Q: The target is an ABM domain-containing protein from Pseudomonadota.

Its sequence is: MIELSESSPDLHKNTNHRKLVSSVSHPTEETYVIIFHLKAGTQAQFLALLEPVLDTMRDEITFVNAALHRDPASETIYMLYETWLDREDVLNVQMHRPYRQAFWNTLPELLEKPRQIQVWKPVRTDLTI

The starting minibinder is: MTDVEFFKDILSWDEGEVKILDSKEEDGKLILYFESKNNDGKKYYYKAIIEGNIITMEDIELN

Predicted complex (target, then binder):
Amino acid sequence: MIELSESSPDLHKNTNHRKLVSSVSHPTEETYVIIFHLKAGTQAQFLALLEPVLDTMRDEITFVNAALHRDPASETIYMLYETWLDREDVLNVQMHRPYRQAFWNTLPELLEKPRQIQVWKPVRTDLTI
Amino acid sequence: MTDVEFFKDILSWDEGEVKILDSKEEDGKLILYFESKNNDGKKYYYKAIIEGNIITMEDIELN
């Protein structure tokens, strides 16, 4: 018996609206929004230093979520959104992680001007999985 | 919500070891002048302008 294998885009694409994950935030959580104003031509170095940090930090027990954004009108303005469970852990543990040091030591030389920092209390986060 | 110690903690997360050099309030904004020192011992000097939950920093030169 020959089995006919056929892939239908409509069957596989079944709209993908199925799963939303919503969480109410723990009262100790804090969200940091950091705006980076890069010097022209430093974007590749910035990403090369930052992305390994993001790749590693997501495994930390106190990590909640993160998203890296770029200004749609500028090649040199980035926004990093990150939420952590506990400020004390951030201050006493996370900032001392060896995997962050190359980024932090180099960042001032990549910036056109110092970054802006915003501090928020997260209330609710919704995700599609 | 504008507390020198609170914003020193936030700045220390992002800038490493932070030493507050001076602080003042002006037009409803908290102004902090600080030195940061990275793990290589390199020092940077900033003015932080804090309005509500937003911190904007500028480089400064000490004379």

A: All structures and binding outcomes discussed here are computed rather than measured.

Q: What happens with Y to V at binder position 46, together with N to M at position 53?

A: Predicted affinity decreases sharply. In the starting binder, Y46 on strand 3 rests against target P114, and loop residue N53 hydrogen-bonds to the backbone of target V119. The variant cannot be placed reliably on the target, and neither mutation can be blamed alone.

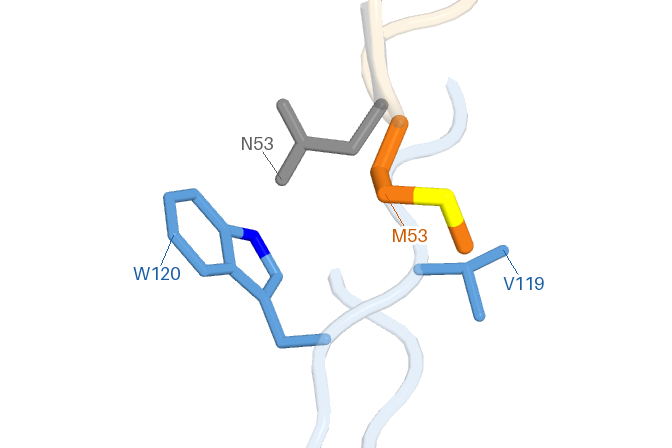
N to M at position 53 near target V119 and W120, with the old side chain gray, the new one orange and target residues blue. These views use one predicted model apiece and draw its polar contacts as dashes; the text goes by what most predictions agree on, which may be fewer bonds.

Q: What about W to I at position 13?

A: It is expected to hurt in this background. W13, in the binder's helix, lies against target I34, E82 and V90. Isoleucine is smaller, but with no dependable model of the complex, the cause remains open.

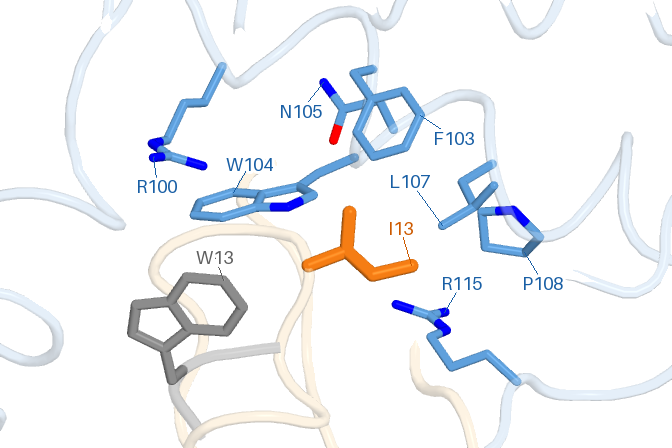
W to I at position 13, overlaid on the earlier pose, with target residues including F103, W104 and R115.

Q: And I to F at position 55 with E to D at position 58?

A: Predicted binding is reduced, so the start remains the running best. On binder strand 4, I55 meets target I117 through packing and a backbone hydrogen bond, while E58 only grazes target P114. A bulky ring might disturb the strand pairing, though the variant's placement is uncertain and the mutations are not separated.

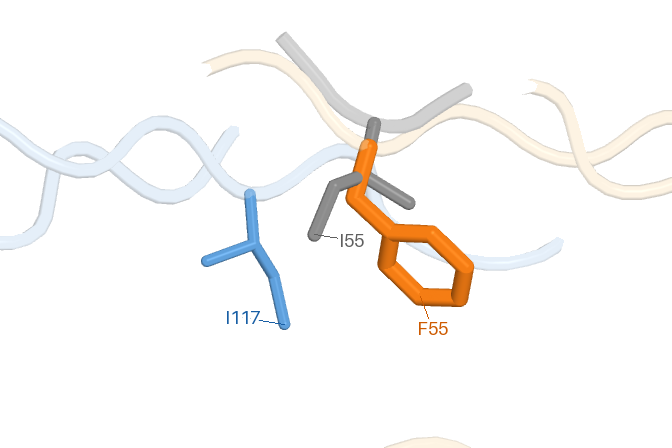
I to F at position 55 beside target I117.

Q: How does N to P at position 39 fare with T to N at position 56?

A: Predicted affinity increases greatly, and this variant becomes the running best. In the binder's loop, N39 hydrogen-bonds to target Q101, whereas proline nestles against target Q101, W104 and N105. On strand 4, N56 keeps threonine's hydrogen bond to target Q116 and adds packing there. Binder D40 also gains a backbone hydrogen bond to target N105, and binder W13 reaches target Y32 and W84. Proline may stiffen the loop in a shape that suits the target helix, but the credit belongs to the pair.

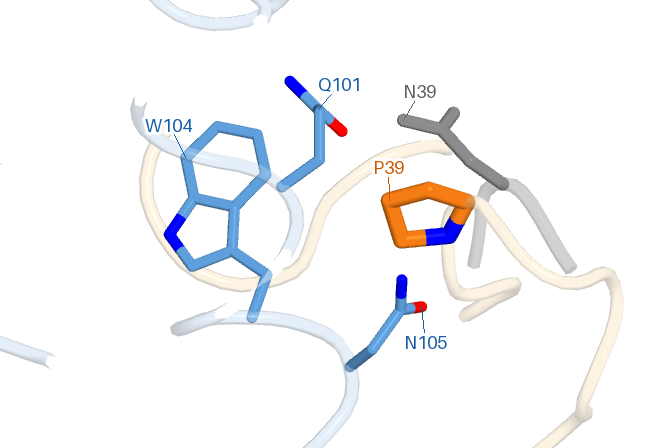
N to P at position 39 with target Q101, W104 and N105.

Q: What does N to L at position 38 do?

A: It brings a large predicted loss. N38, on binder strand 2, hydrogen-bonds to the backbone of target W104. Leucine's side chain cannot do that, which may be why no trustworthy bound arrangement emerges.

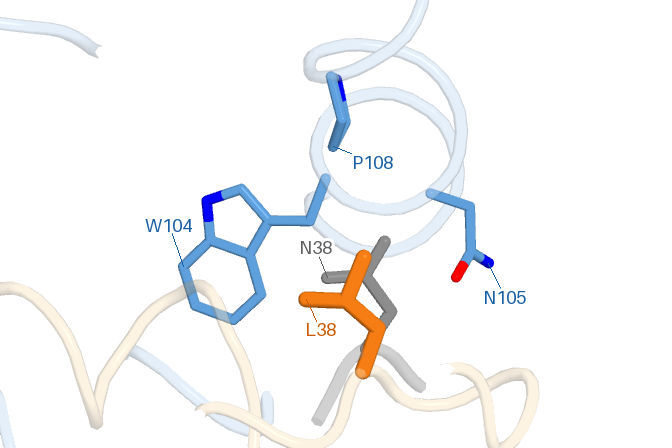
N to L at position 38, overlaid on the earlier pose, with target W104, N105 and P108.

Q: What about W to V at position 13 plus N to F at position 53?

A: The pair is predicted to diminish binding. Binder V13 keeps target Y32 and V90 and adds L91, but gives up W84 and M95. Binder F53 retains the backbone pairing with target V119 and leans on W120, yet lacks asparagine's side-chain hydrogen bond to V119. Either change could be responsible.

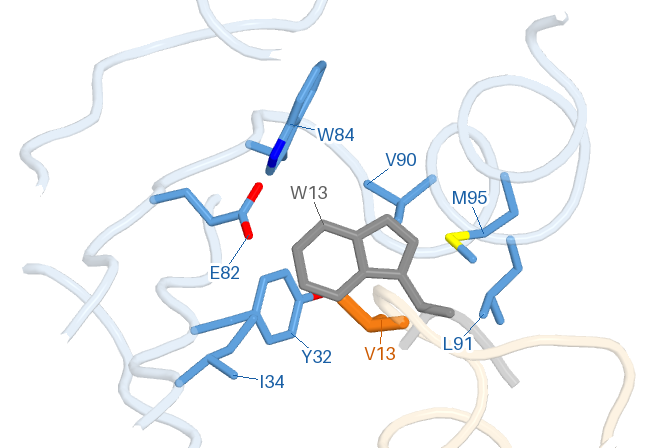
W to V at position 13 among target residues including Y32, W84, V90, L91 and M95.

Q: And F to I at position 6 with D to P at position 9?

A: Predicted binding is essentially unchanged, and neither mutation is kept. In the binder's helix, I6 only brushes target R87, where phenylalanine makes fuller contact, while P9 touches target L91 as aspartate does. Binder W13 loses target Y32 and W84, and binder D14 gains packing against target R115, so the changes may offset one another.

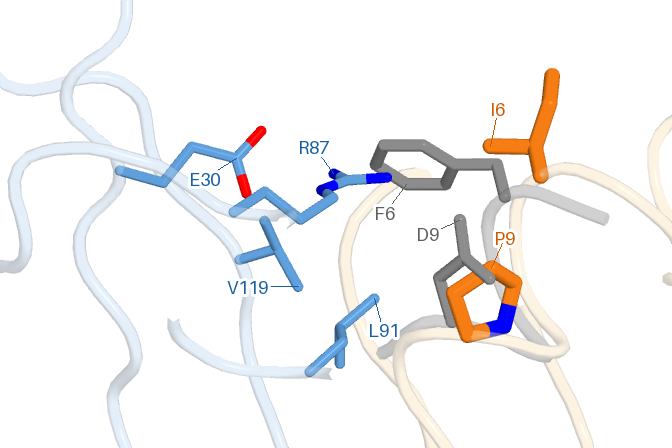
F to I at position 6 and D to P at position 9, with target E30, R87, L91 and V119.

Q: How about L to F at position 11 with E to D at position 17?

A: Predicted affinity decreases steeply. Both binder positions are marginal contacts: 11 skims target I117 before and L91 after, and 17 moves from target M95 to N92. However, the whole binder shifts. Its F6 gains target V119, but its W13 loses target Y32, W84 and V90, which plausibly explains the cost.

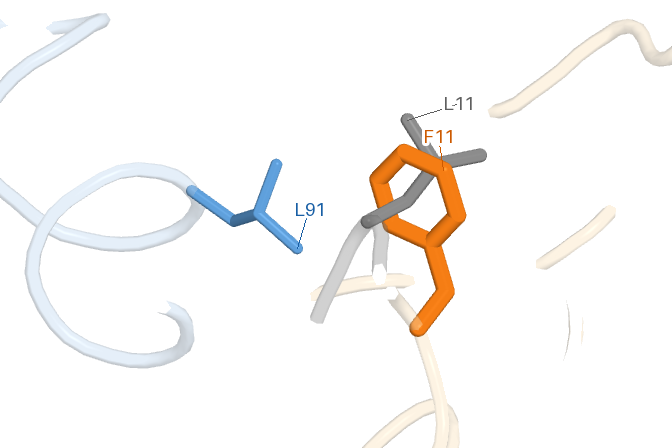
L to F at position 11 near target L91, with the old binder overlaid on the new pose.

Q: What if L to F at position 11 comes with I to S at position 55?

A: That is expected to hurt badly, and the variant has no reliable bound structure. Binder L11 lightly touches target I117, and binder I55 sits against it. Small, polar serine would cover that hydrophobic side chain poorly, although F11 may also contribute.

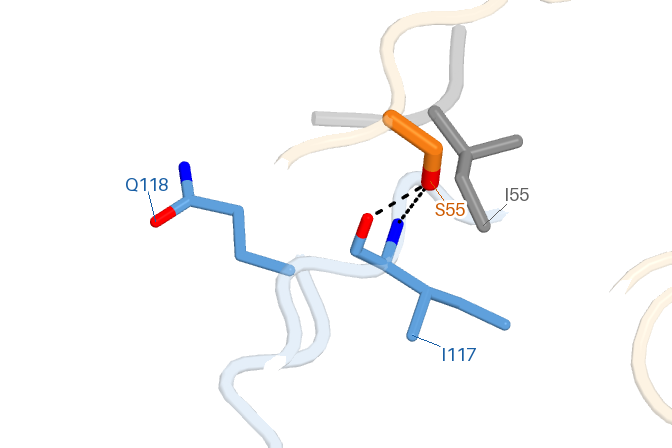
I to S at position 55 with target I117 and Q118.

Q: What does W to I at position 13 do now that P39 and N56 are present?

A: Predicted binding is improved, and I13 joins the running best. Tryptophan contacts target Y32, W84, V90 and M95, while isoleucine fits against Y32, V90 and L91. Binder F6 and N53 gain packing with target V119, although binder D9 comes near the like-charged target E88. Since the same mutation is a predicted loss in the starting design, its value apparently depends on how the rest of the binder sits.

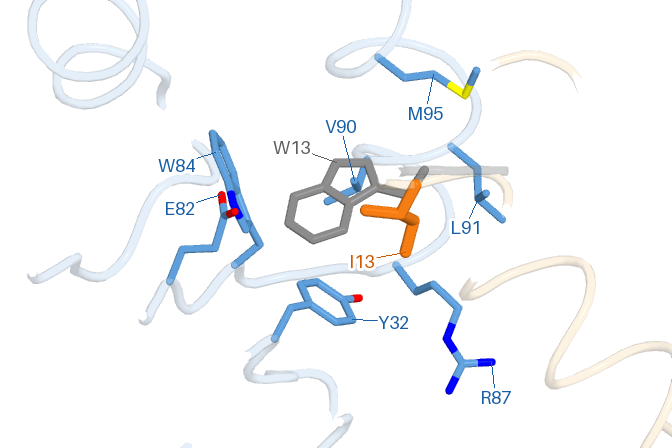
W to I at position 13 among target residues including Y32, W84, V90 and L91.

Q: And I to W at position 10?

A: The predicted loss is large. In the binder's helix, I10 lies against target R87 and V119. Tryptophan instead reaches target Y32, M95 and I117 as the binder shifts, and binder I13 loses target Y32 and V90. The big ring seems to displace its neighbor, and new contacts from binder M1 to target R87 and L91 do not appear to compensate.

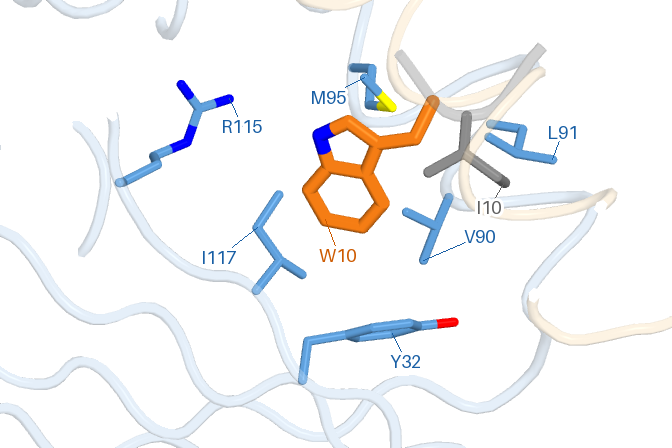
I to W at position 10, with the old binder overlaid on the new pose and target residues including Y32, M95 and I117.

Q: What comes of D to F at position 14?

A: It is predicted to boost binding and is carried forward. Binder D14 puts a negative charge against hydrophobic target I34 and W104, close to the acidic E82. Phenylalanine settles against target Y32, I34 and I117, keeps the backbone hydrogen bond to R115 and adds one to W104. Relieving repulsion and covering a nonpolar patch probably outweigh the packing lost elsewhere at target R87 and V119.

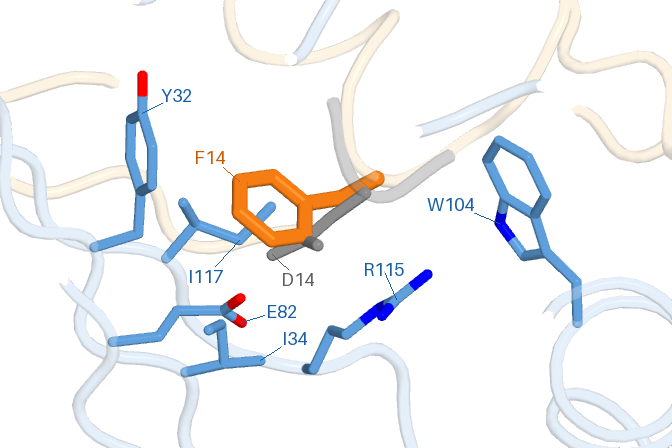
D to F at position 14 with target Y32, I34, E82, W104, R115 and I117.

Q: What about P to S at position 39?

A: Predicted affinity holds about level, so proline stays. Serine replaces proline's packing against target Q101, W104 and N105 with hydrogen bonds to Q101 and N105. Binder F14 and D40 lose backbone bonds to target W104 and N105, respectively, suggesting an even trade.

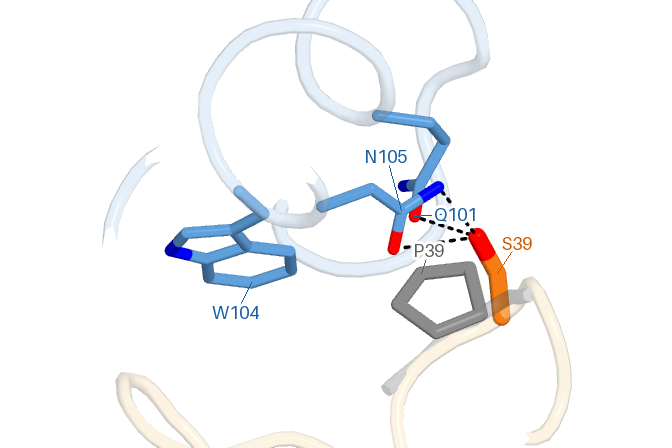
P to S at position 39 with target Q101, W104 and N105.

Q: And D to S at position 40?

A: No real change in binding is predicted, and D40 remains. This binder loop residue touches target N105 and bonds to it through the backbone. Serine hardly reaches N105, and binder P39 loses it too, so those contacts seem dispensable.

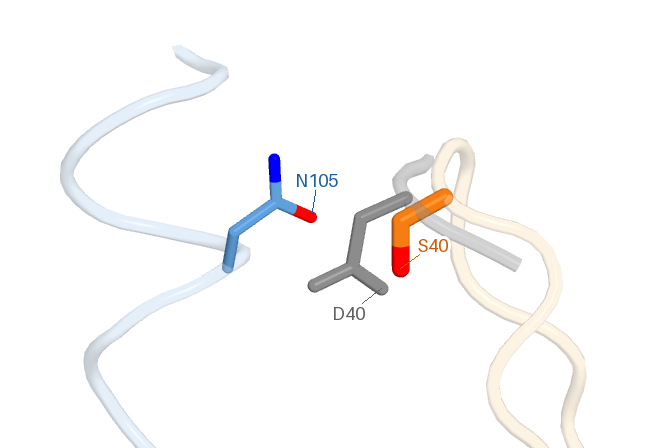
D to S at position 40 beside target N105.

Q: How does S to D at position 12 fare?

A: It is expected neither to help nor to hurt, and is not kept. S12 in the binder's helix skims target L91, M95 and W104. Aspartate meets L91 more fully, perhaps balancing contacts lost between binder I13 and target Y32, and binder M57 and target R115.

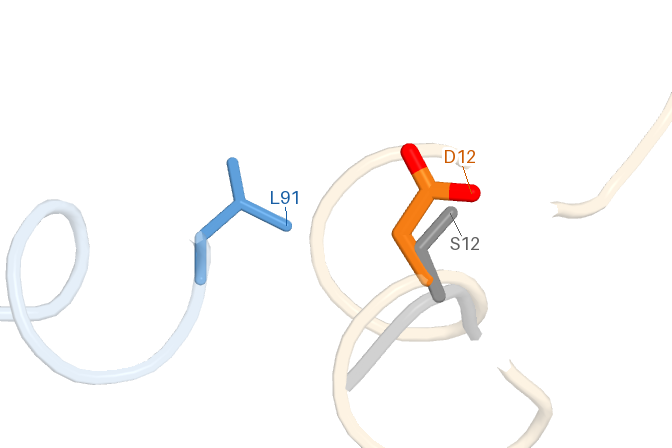
S to D at position 12 beside target L91.

Q: What about D to N at position 59?

A: Predicted binding is about the same, so D59 stays. Either residue on binder strand 4 rests against target P114, suggesting that the charge matters little here.

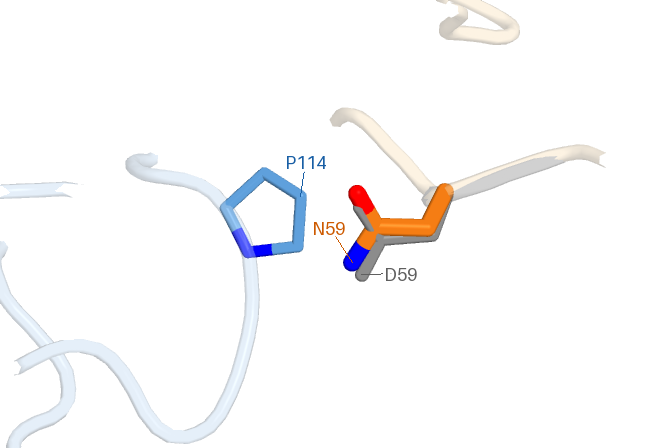
D to N at position 59 beside target P114.

Q: Which design is best overall?

A: It combines W to I at position 13, D to F at position 14, N to P at position 39 and T to N at position 56. Its predicted binding is greatly improved over the start, and its interface is modelled with confidence.

Its sequence is: MTDVEFFKDILSIFEGEVKILDSKEEDGKLILYFESKNPDGKKYYYKAIIEGNIINMEDIELN

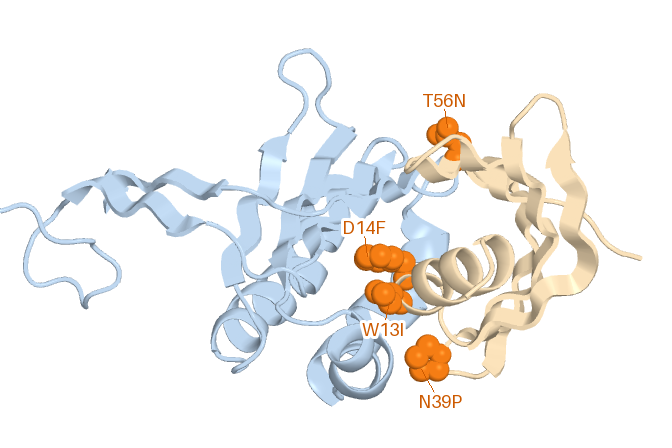
The whole final complex, with the target pale blue, the binder pale orange and side chains that differ from the start as orange spheres.

Q: What does this target want from a binder?

A: The predictions favor a hydrophobic helix face, with binder F14 against target Y32, I34 and I117, and binder I10 against target V119. Binder I13 suits target Y32, V90 and L91 once P39 and N56 are in place.

They also favor pairing with the target's strand: binder N53 hydrogen-bonded to target V119, aliphatic binder I55 against target I117, and polar binder N56 at target Q116. Beside the target helix bearing W104, they prefer asparagine to leucine at binder position 38 and accept proline or serine at 39. Binder positions 12, 40 and 59 tolerate the polar swaps examined.

The predictions argue against an acid at position 14 near target E82, and against tryptophan at 10. Phenylalanine at 11 and replacements of binder Y46, N53 or I55 also look risky, though that evidence comes only from paired mutations.